# A nanobody against a Bacillus PqqD family protein

The target, a PqqD family protein from Bacillus: MTKYIRNPFVNSRVINNKFYISNHKQGYELNEVSKEIWVLLKNPTSINDITHYIIEEFDGDKDEISKDIEDFIIQLHSKELVDKV

The starting nanobody, numbered sequentially: QVQLQESGGGLVQPGGSLRLSCAASGRSISTASGSWFRQAPGKEREFVAVAPPSGLIKFYADSVQGRFTVSRDDAKNTVYLQMNSLKPEDTAVYYCAIGEKIGESSERWYWGQGTQVTVSS

The predicted pose of the binder on its target:
């Protein structure tokens, strides 16, 4: 089971009440849900575990949430914001 | 036919603000990424910001992070770029673009005609 962990060199900041993470090239604004996911990724975490946590914490369509989370994690990995472990 | 119409450009003093709008027609943007690019005279077009459909993450060029905010209103089929704390180096033609996946590693892009933003005293 593939797990992901956030890259330790990615910085985070709050600017004008918006949460950003950044690497050397780009800034990325996260919303309330994705910020929670970013917190979970302090430790190695699977997409399935992330999805289960978010579904329990936030209202919404389970299938849509699952797809959005998978896409989000793939985007983070493609931008080297998280590593596979 | 997909068409993108930008508006909201103009002349503004340094430190000022502008809000760009991009109205799409011919298809819904609800499943597409809404993006902004810009091109200054004599330079290559560069990425500014993108709002993917999910709302979980937005991407910004380092030079605009914290000053610019991309957003979307899928009910109005419109993408926005709020530009604050404008600098002379932000002077450019700003282009709206929407991109959608058409395959595993392919995307189709639609481009607007651009709107001029000039930041000068």
């Amino acid at each position: 089971m593939t797990k992901y962990i956030r890259n330790p060199f990615v910085n985070s900041r709050v600017i004008n009440n918006k949460f950003y993470i950044s690497n050397h090239k780009q800034g990325y604004e996260l919303n309330e849900v994705s910020k929670e996911i970013w917190v979970l990724l302090k430790n190695p975490t699977s997409i399935n575990d992330i999805t289960h946590y978010i579904i329990e914490e936030f209202d919404g369509d389970k299938d849509e949430i699952s797809k959005d989370i998978e896409d989000f994690i793939i985007q983070l990995h493609s931008k080297e914001l998280v590593d596979k472990v | 036919q997909v068409q993108l119409q930008e508006s909201g450009g103009g002349l503004v003093q340094p430190g000022g603000s502008l809000r760009l709008s991009c109205a799409a027609s011919g298809r819904s943007i609800s499943t597409a990424s809404g993006s902004w690019f810009r091109q200054a005279p004599g330079k290559e077009r560069e990425f500014v910001a993108v709002a993917p459909p999910s709302g979980l993450i937005k991407f910004y060029a380092d030079s605009v992070q914290g000053r610019f905010t991309v957003s979307r209103d899928d009910a109005k089929n419109t993408v926005y770029l709020q530009m604050n704390s404008l600098k002379p180096e932000d002077t450019a033609v700003y282009y709206c673009a929407i991109g959608e996946k058409i395959g595993e590693s392919s995307e189709r892009w639609y481009w607007g005609q651009g709107t001029q933003v000039t930041v000068s005293s």

Every structure and binding effect here comes from computation, not measurement.

## CDR2 and the target's strand

We begin with p.Ile57Leu and p.Lys58Asn in the binder's CDR2. Ile57 rests against the target's Tyr28, Leu30 and Phe72, while Lys58 pairs backbones with the target's Glu29 and forms a salt bridge to it. The result is a large predicted loss, so the starting design remains our reference, the best so far. No reliable binding pose emerges. Asparagine cannot keep the salt bridge, but leucine's different branching may matter too.

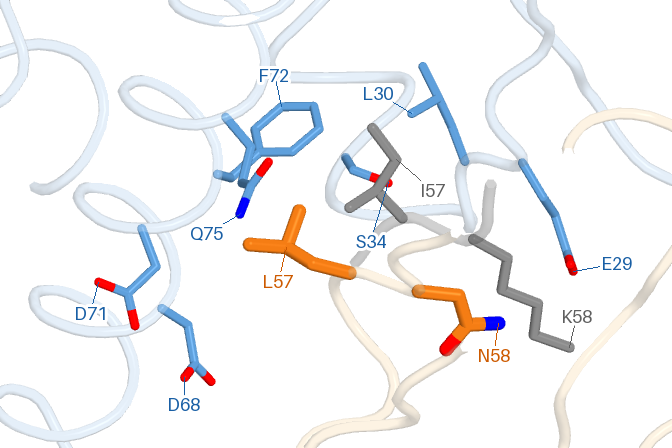
Edits p.Ile57Leu and p.Lys58Asn near target Glu29, Leu30 and Phe72, with old side chains gray, new ones orange and target residues blue. Dashes in these pictures mark polar contacts in a single prediction; some don't hold up in repeat predictions, and the text doesn't count them.

The next step pairs p.Lys58Asn with p.Gly55Ser. Gly55 hydrogen-bonds through its backbone to Asn31, in a target loop. This variant ranks far lower, again with an uncertain pose. Asn58 is the common suspect, although position 55 may also need glycine's backbone freedom.

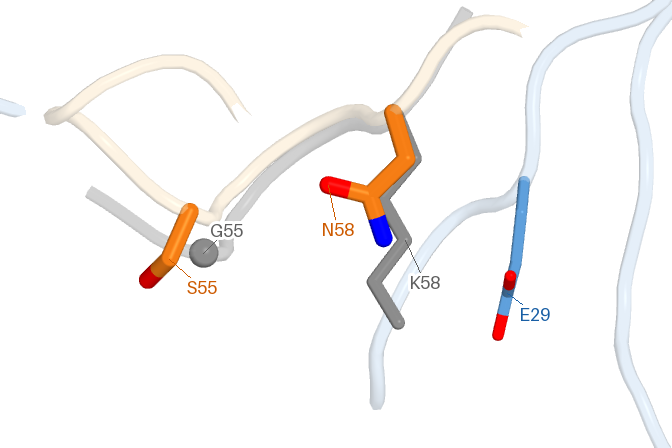
Edits p.Lys58Asn and p.Gly55Ser, with target Glu29.

## CDR2 and the target's helices

Now consider p.Ser54Asn and p.Leu56Met. Ser54 touches the target's Asp68. Leu56 sits among the target's Val33, Ser34, Asp68 and Phe72, with a backbone hydrogen bond to Ser34. Predicted affinity increases, and this becomes the reference.

Asn54 hydrogen-bonds to Asp71 and the backbone of Asp68. Met56 keeps leucine's contacts, extends to Ile37 and Ile69, and pairs backbones with Asn31. Added polar bonds and a deeper hydrophobic reach could both contribute. The Lys58 salt bridge disappears, so it seems dispensable.

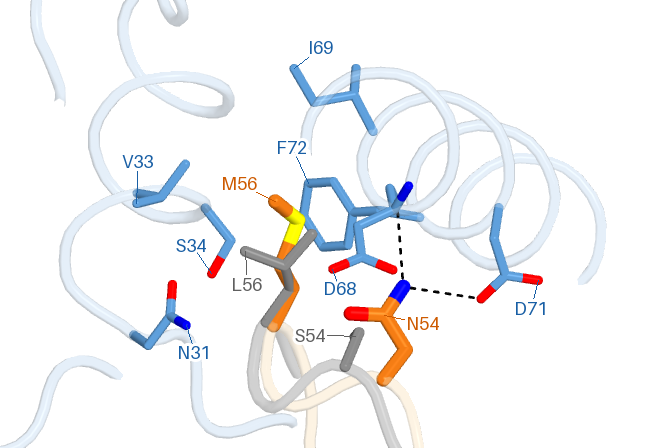
Edits p.Leu56Met and p.Ser54Asn among target Val33, Ser34, Asp68, Ile69, Asp71 and Phe72.

From there we try p.Met56Phe and p.Ile57Asn, changing the methionine between the helices and the isoleucine beside the target's Tyr28, Leu30 and Phe72. The pair is predicted to diminish binding sharply. The model cannot place the binder reliably. A rigid ring may crowd the pocket, and asparagine is a poor match for an oily patch.

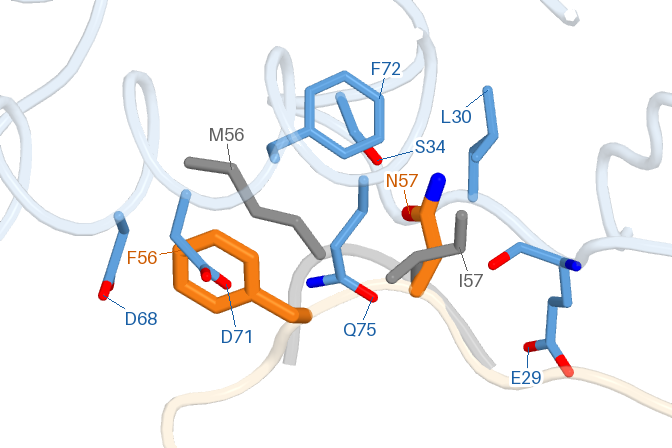
Edits p.Met56Phe and p.Ile57Asn laid onto the earlier pose, near target Leu30, Ser34, Asp68 and Phe72.

The edit p.Met56Phe returns with p.Glu107Tyr, at a CDR3 position with no lasting target contact. This too ranks far lower, without a dependable pose. Since Ile57 is intact this time, suspicion of the ring at 56 grows, though it is never tested alone.

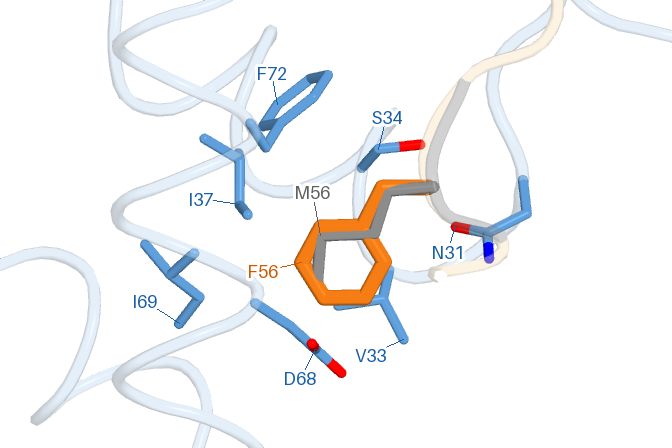
Edit p.Met56Phe, with target Val33, Ile37, Ile69 and Phe72.

Next come p.Met56Ile and p.Phe59Ser. Met56 fills its pocket, and Phe59, also in CDR2, lies against the target's Tyr28 and Lys79. We see a large predicted loss, and the pose is unresolved. Isoleucine branches near the backbone and lacks methionine's reach, while serine gives up a broad aromatic surface. Either could be costly.

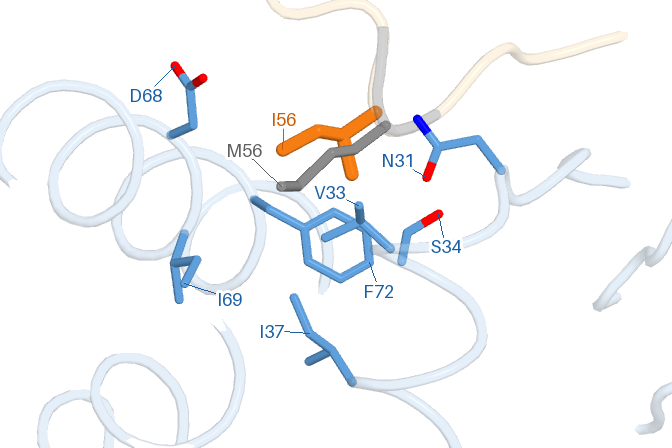
Edit p.Met56Ile, with target Val33, Ile37, Ile69 and Phe72.

With p.Asn54Gly and p.Gly55Met, we change the binder residues that hydrogen-bond to the target's Asp68, Asp71 and Asn31. Predicted affinity decreases steeply, and no trustworthy pose is found. Glycine removes the amide at 54, and a bulky residue at 55 may distort the loop.

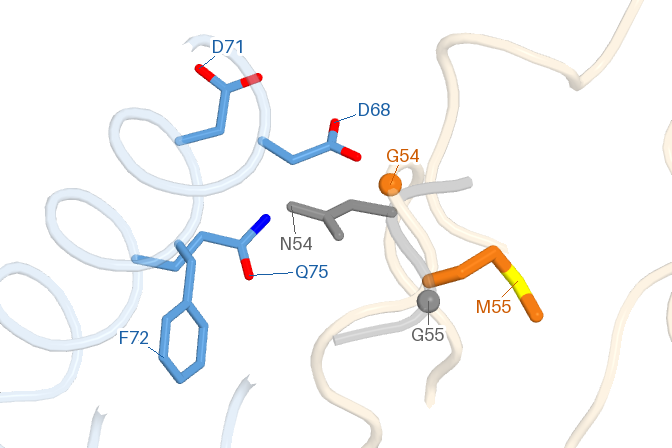
Edits p.Asn54Gly and p.Gly55Met near target Asp68, Asp71 and Phe72.

## The rim and the core

This step moves to CDR3, with p.Ser106Phe and p.Arg108Tyr. Neither original residue keeps in contact with the target. The variant ranks higher, and both edits join the reference. Phe106 just grazes the target's Gln75, and Tyr108 makes no persistent contact. So little contact hardly explains the result, though the rings might influence the loop's shape.

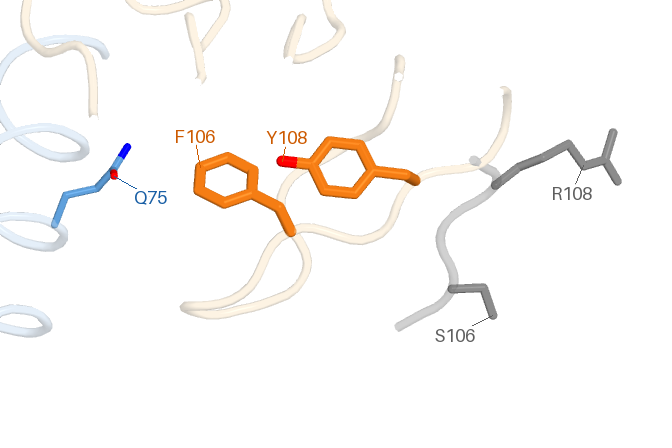
Edits p.Ser106Phe and p.Arg108Tyr near target Gln75, with the old binder laid onto the new pose.

We then test p.Met56Leu, restoring the original pocket residue, with p.Phe106Thr, replacing the ring that brushes the target's Gln75. The outcome is a predicted loss. Leu56 keeps the shallower contacts but misses the target's Ile37 and Ile69, and Thr106 falls out of touch. That fits a preference for methionine's length, although the edits share the blame.

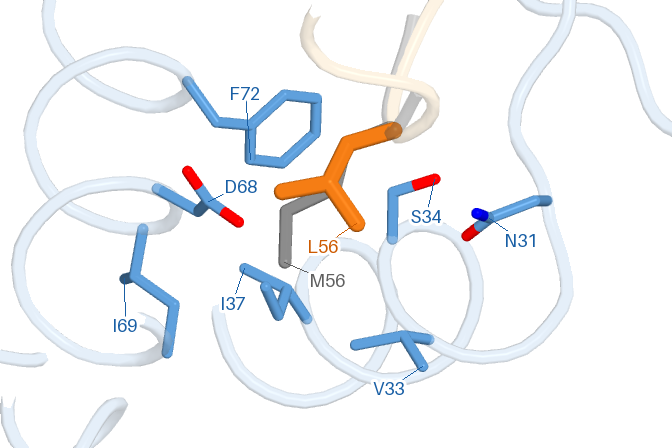
Edit p.Met56Leu, with target Val33, Ile37, Ile69 and Phe72.

Here is a single edit, p.Asn54Met. In the current reference, Asn54 touches the target's Asp68 and hydrogen-bonds to its backbone. The change is predicted to diminish binding greatly. Met54 lies against Asp68 and Asp71 but makes no such bond. With nothing else changed, we can infer that this acidic spot favors a hydrogen-bond donor over a greasy chain.

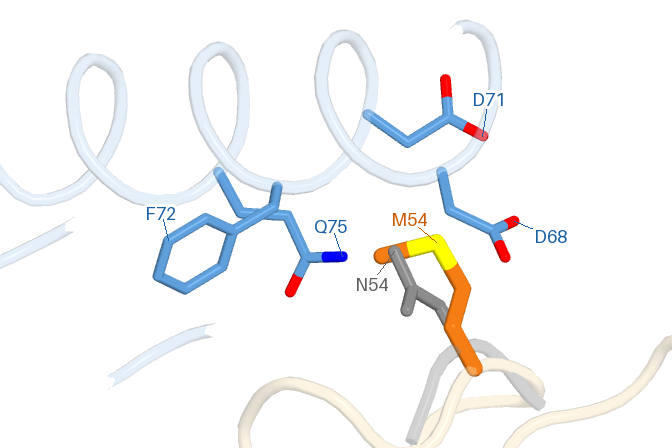
Edit p.Asn54Met beside target Asp68 and Asp71.

Take p.Ser33Leu in CDR1 and p.Trp109Asp in CDR3, where neither old residue holds on to the target. Together they give a predicted gain and are carried forward. The new residues make no sustained contact either, but Asn54 recovers its bond to the target's Asp71, and the binder's Lys101 forms a salt bridge with that same aspartate. The effect seems indirect, perhaps through loop positioning.

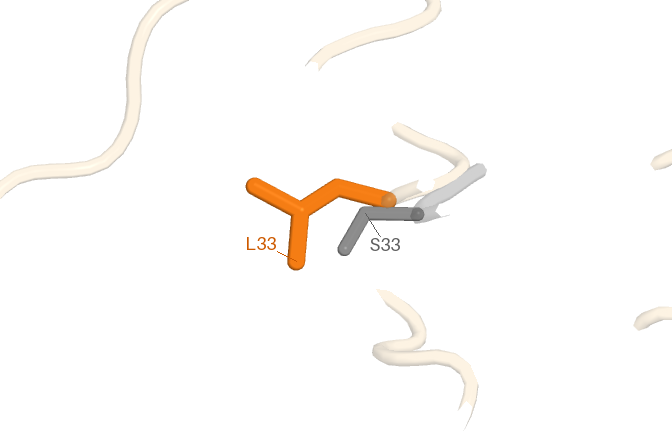
Edit p.Ser33Leu, with no target residue close enough to draw.

Two rings are exchanged in p.Phe59Leu and p.Phe106Leu. Phe59 meets the target's Tyr28 and Lys79, and Phe106 skims its Gln75. Predicted affinity decreases. Leu59 keeps Tyr28 but loses Lys79, Leu106 has no stable contact, and the Lys101 salt bridge goes. Leucine may be too small to span the surface at 59, though the edit at 106 could contribute.

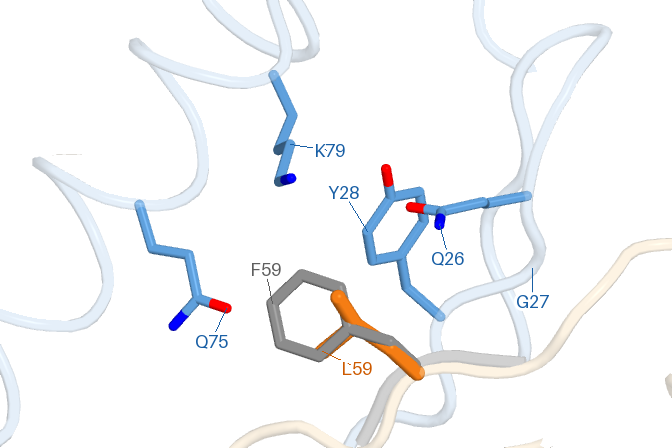
Edit p.Phe59Leu, with target Tyr28, Gln75 and Lys79.

What about p.Asn54Arg with p.Phe106Gln? Asn54 bonds to the target's Asp68 and Asp71, while Phe106 sits lightly on its Gln75. The pair ranks far lower.

Arg54 does form salt bridges with both aspartates, but it also approaches the target's positively charged Lys67. Met56 loses Ile37 and Ile69, Lys101 loses its salt bridge, and Gln106 makes no lasting contact. Arginine's length and charge may unsettle its neighbors, so new salt bridges need not mean better predicted binding.

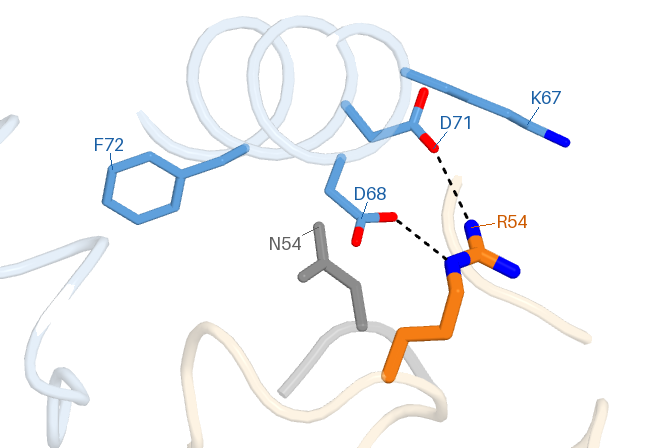
Edit p.Asn54Arg among target Lys67, Asp68 and Asp71.

## CDR3 and its neighbors

Another single edit is p.Glu104Pro, at a CDR3 residue resting on the target's Ser78. It is predicted to boost binding, and we have a new reference. Pro104 only brushes the target's Gln75 and Ser78, but Lys101 gains a hydrogen bond to Gln75. Proline restricts the backbone, which may hold that lysine in place. Removing a negative charge near an acidic helix could also help.

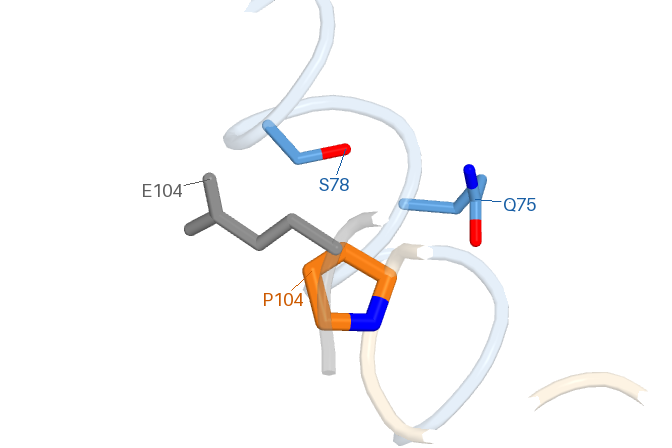
Edit p.Glu104Pro beside target Gln75 and Ser78.

Back in CDR2, we try p.Asn54Gly and p.Gly55Leu, where the old residues bond to the target's Asp68, Asp71 and Asn31. A large predicted loss follows, with no settled pose. As with the earlier glycine and methionine pair, the missing amide and added bulk are both plausible causes.

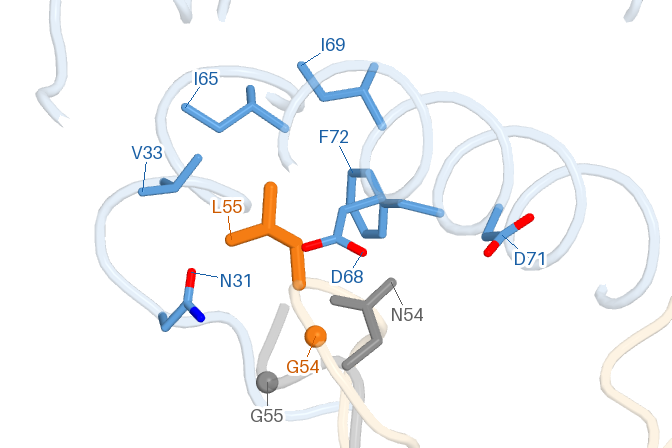
Edits p.Gly55Leu and p.Asn54Gly near target Asn31, Val33, Asp68 and Asp71.

Next, p.Phe59Leu comes with p.Lys101Pro. Phe59 now spans the target's Tyr28, Gln75 and Lys79, and Lys101 bonds to its Asp71 and Gln75. The variant ranks far lower, and its placement is uncertain. Proline cannot make lysine's side-chain bonds and may bend CDR3 unfavorably, on top of any cost from the smaller residue at 59.

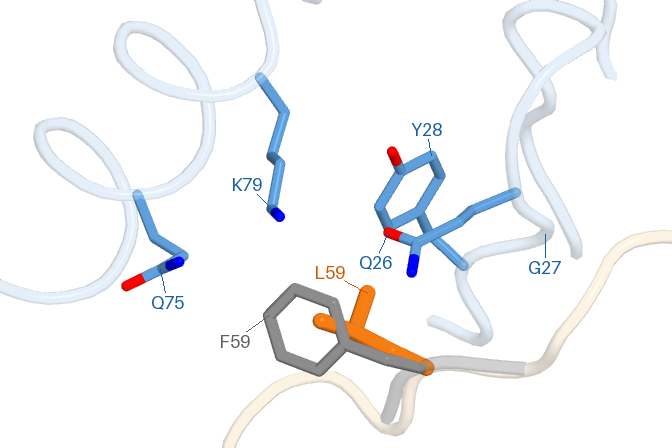
Edit p.Phe59Leu laid onto the earlier pose, with target Tyr28, Gln75 and Lys79.

Then we have p.Met56Gln and p.Ile57Trp, at the neighboring binder residues that share the target's Phe72. Predicted affinity decreases sharply, and the model offers no convincing pose. Glutamine has roughly methionine's length but brings a polar tip into a largely hydrophobic pocket. Tryptophan may be too large for isoleucine's place.

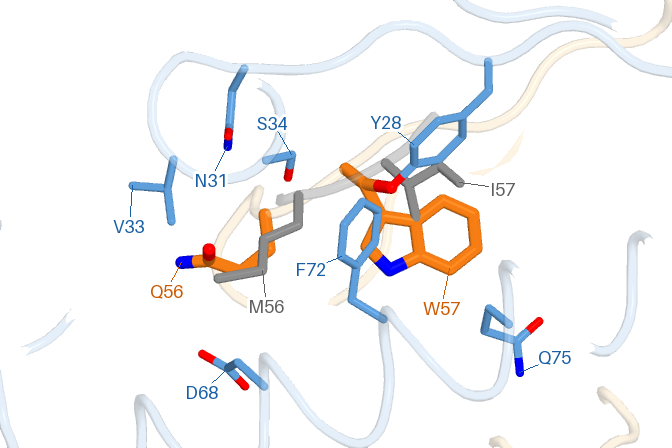
Edits p.Met56Gln and p.Ile57Trp near target Tyr28, Val33, Ser34 and Phe72.

With p.Met56Tyr and p.Lys101Asn, we alter the pocket methionine and the lysine bonded to the target's Asp71 and Gln75. This is predicted to diminish binding severely, leaving the pose in doubt. Tyrosine may crowd the pocket as phenylalanine seemed to, and short, neutral asparagine cannot keep the salt bridge.

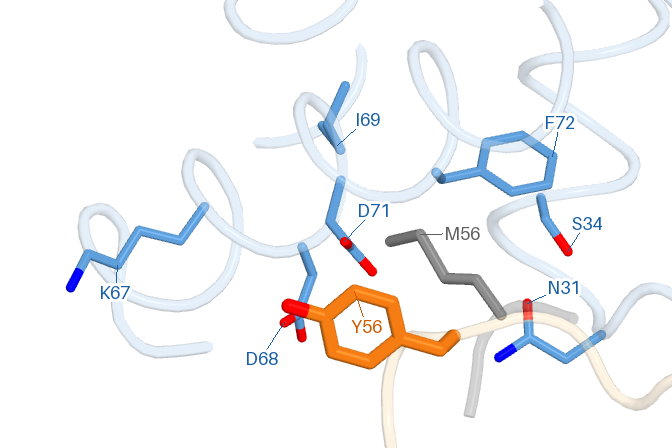
Edit p.Met56Tyr laid onto the earlier pose, near target Ser34, Asp68, Ile69 and Phe72.

Now take p.Ser30Arg in CDR1 and p.Tyr108Arg in CDR3. Neither old residue makes regular contact with the target. The result is a large predicted loss, so the reference stands. Neither arginine engages the target, yet Phe59 and Lys101 both lose its Gln75, while the binder's Gly66 gains a backbone hydrogen bond to target Asn16. The binder may have shifted, but the contacts leave the cause unclear.

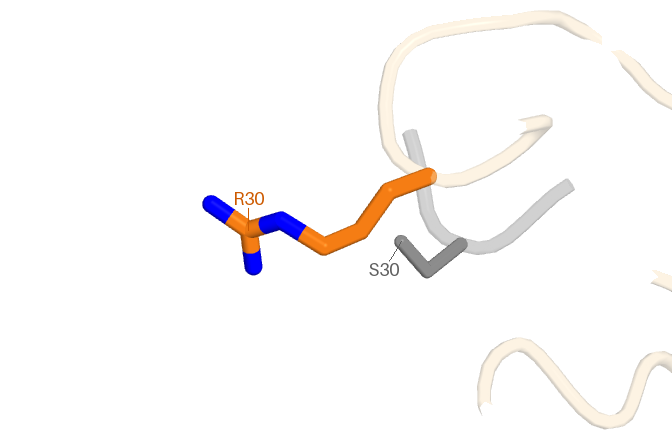
Edit p.Ser30Arg, with no target residue close enough to draw.

## What the target asks of a binder

The best design overall is: QVQLQESGGGLVQPGGSLRLSCAASGRSISTALGSWFRQAPGKEREFVAVAPPNGMIKFYADSVQGRFTVSRDDAKNTVYLQMNSLKPEDTAVYYCAIGEKIGPSFEYDYWGQGTQVTVSS

It carries p.Ser33Leu, p.Ser54Asn, p.Leu56Met, p.Glu104Pro, p.Ser106Phe, p.Arg108Tyr and p.Trp109Asp. It ranks far higher than the start, with a confidently predicted interface.

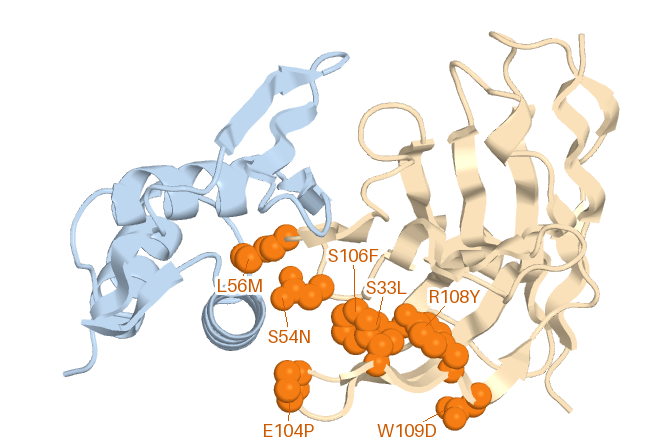
The final complex, with the target pale blue, the binder pale orange and side chains that differ from the start as orange spheres.

The predictions favor an interface built on CDR2. At binder position 54, they prefer a compact, neutral hydrogen-bond donor facing the target's Asp68 and Asp71. At 56, they prefer a long, flexible hydrophobic chain among Val33, Ile69 and Phe72. They also favor keeping Gly55, hydrophobic Ile57 and aromatic Phe59, although these were only changed alongside other edits.

Along the target's strand, the model retains backbone pairing from Lys58 to Glu29 and from framework Tyr60 to Gly27, with the binder's Tyr60 and Gln65 resting on target Tyr20. In CDR3, it favors a long, positive Lys101 reaching Asp71 and Gln75, apparently supported by Pro104. Leu33, Phe106, Tyr108 and Asp109 accompany predicted gains, but their individual roles are unresolved.

The predictions argue against methionine at 54 and, less directly, against arginine or glycine there, bulk at 55, rings, branches or polar tips at 56, asparagine at 58, and smaller side chains at 59 or 101.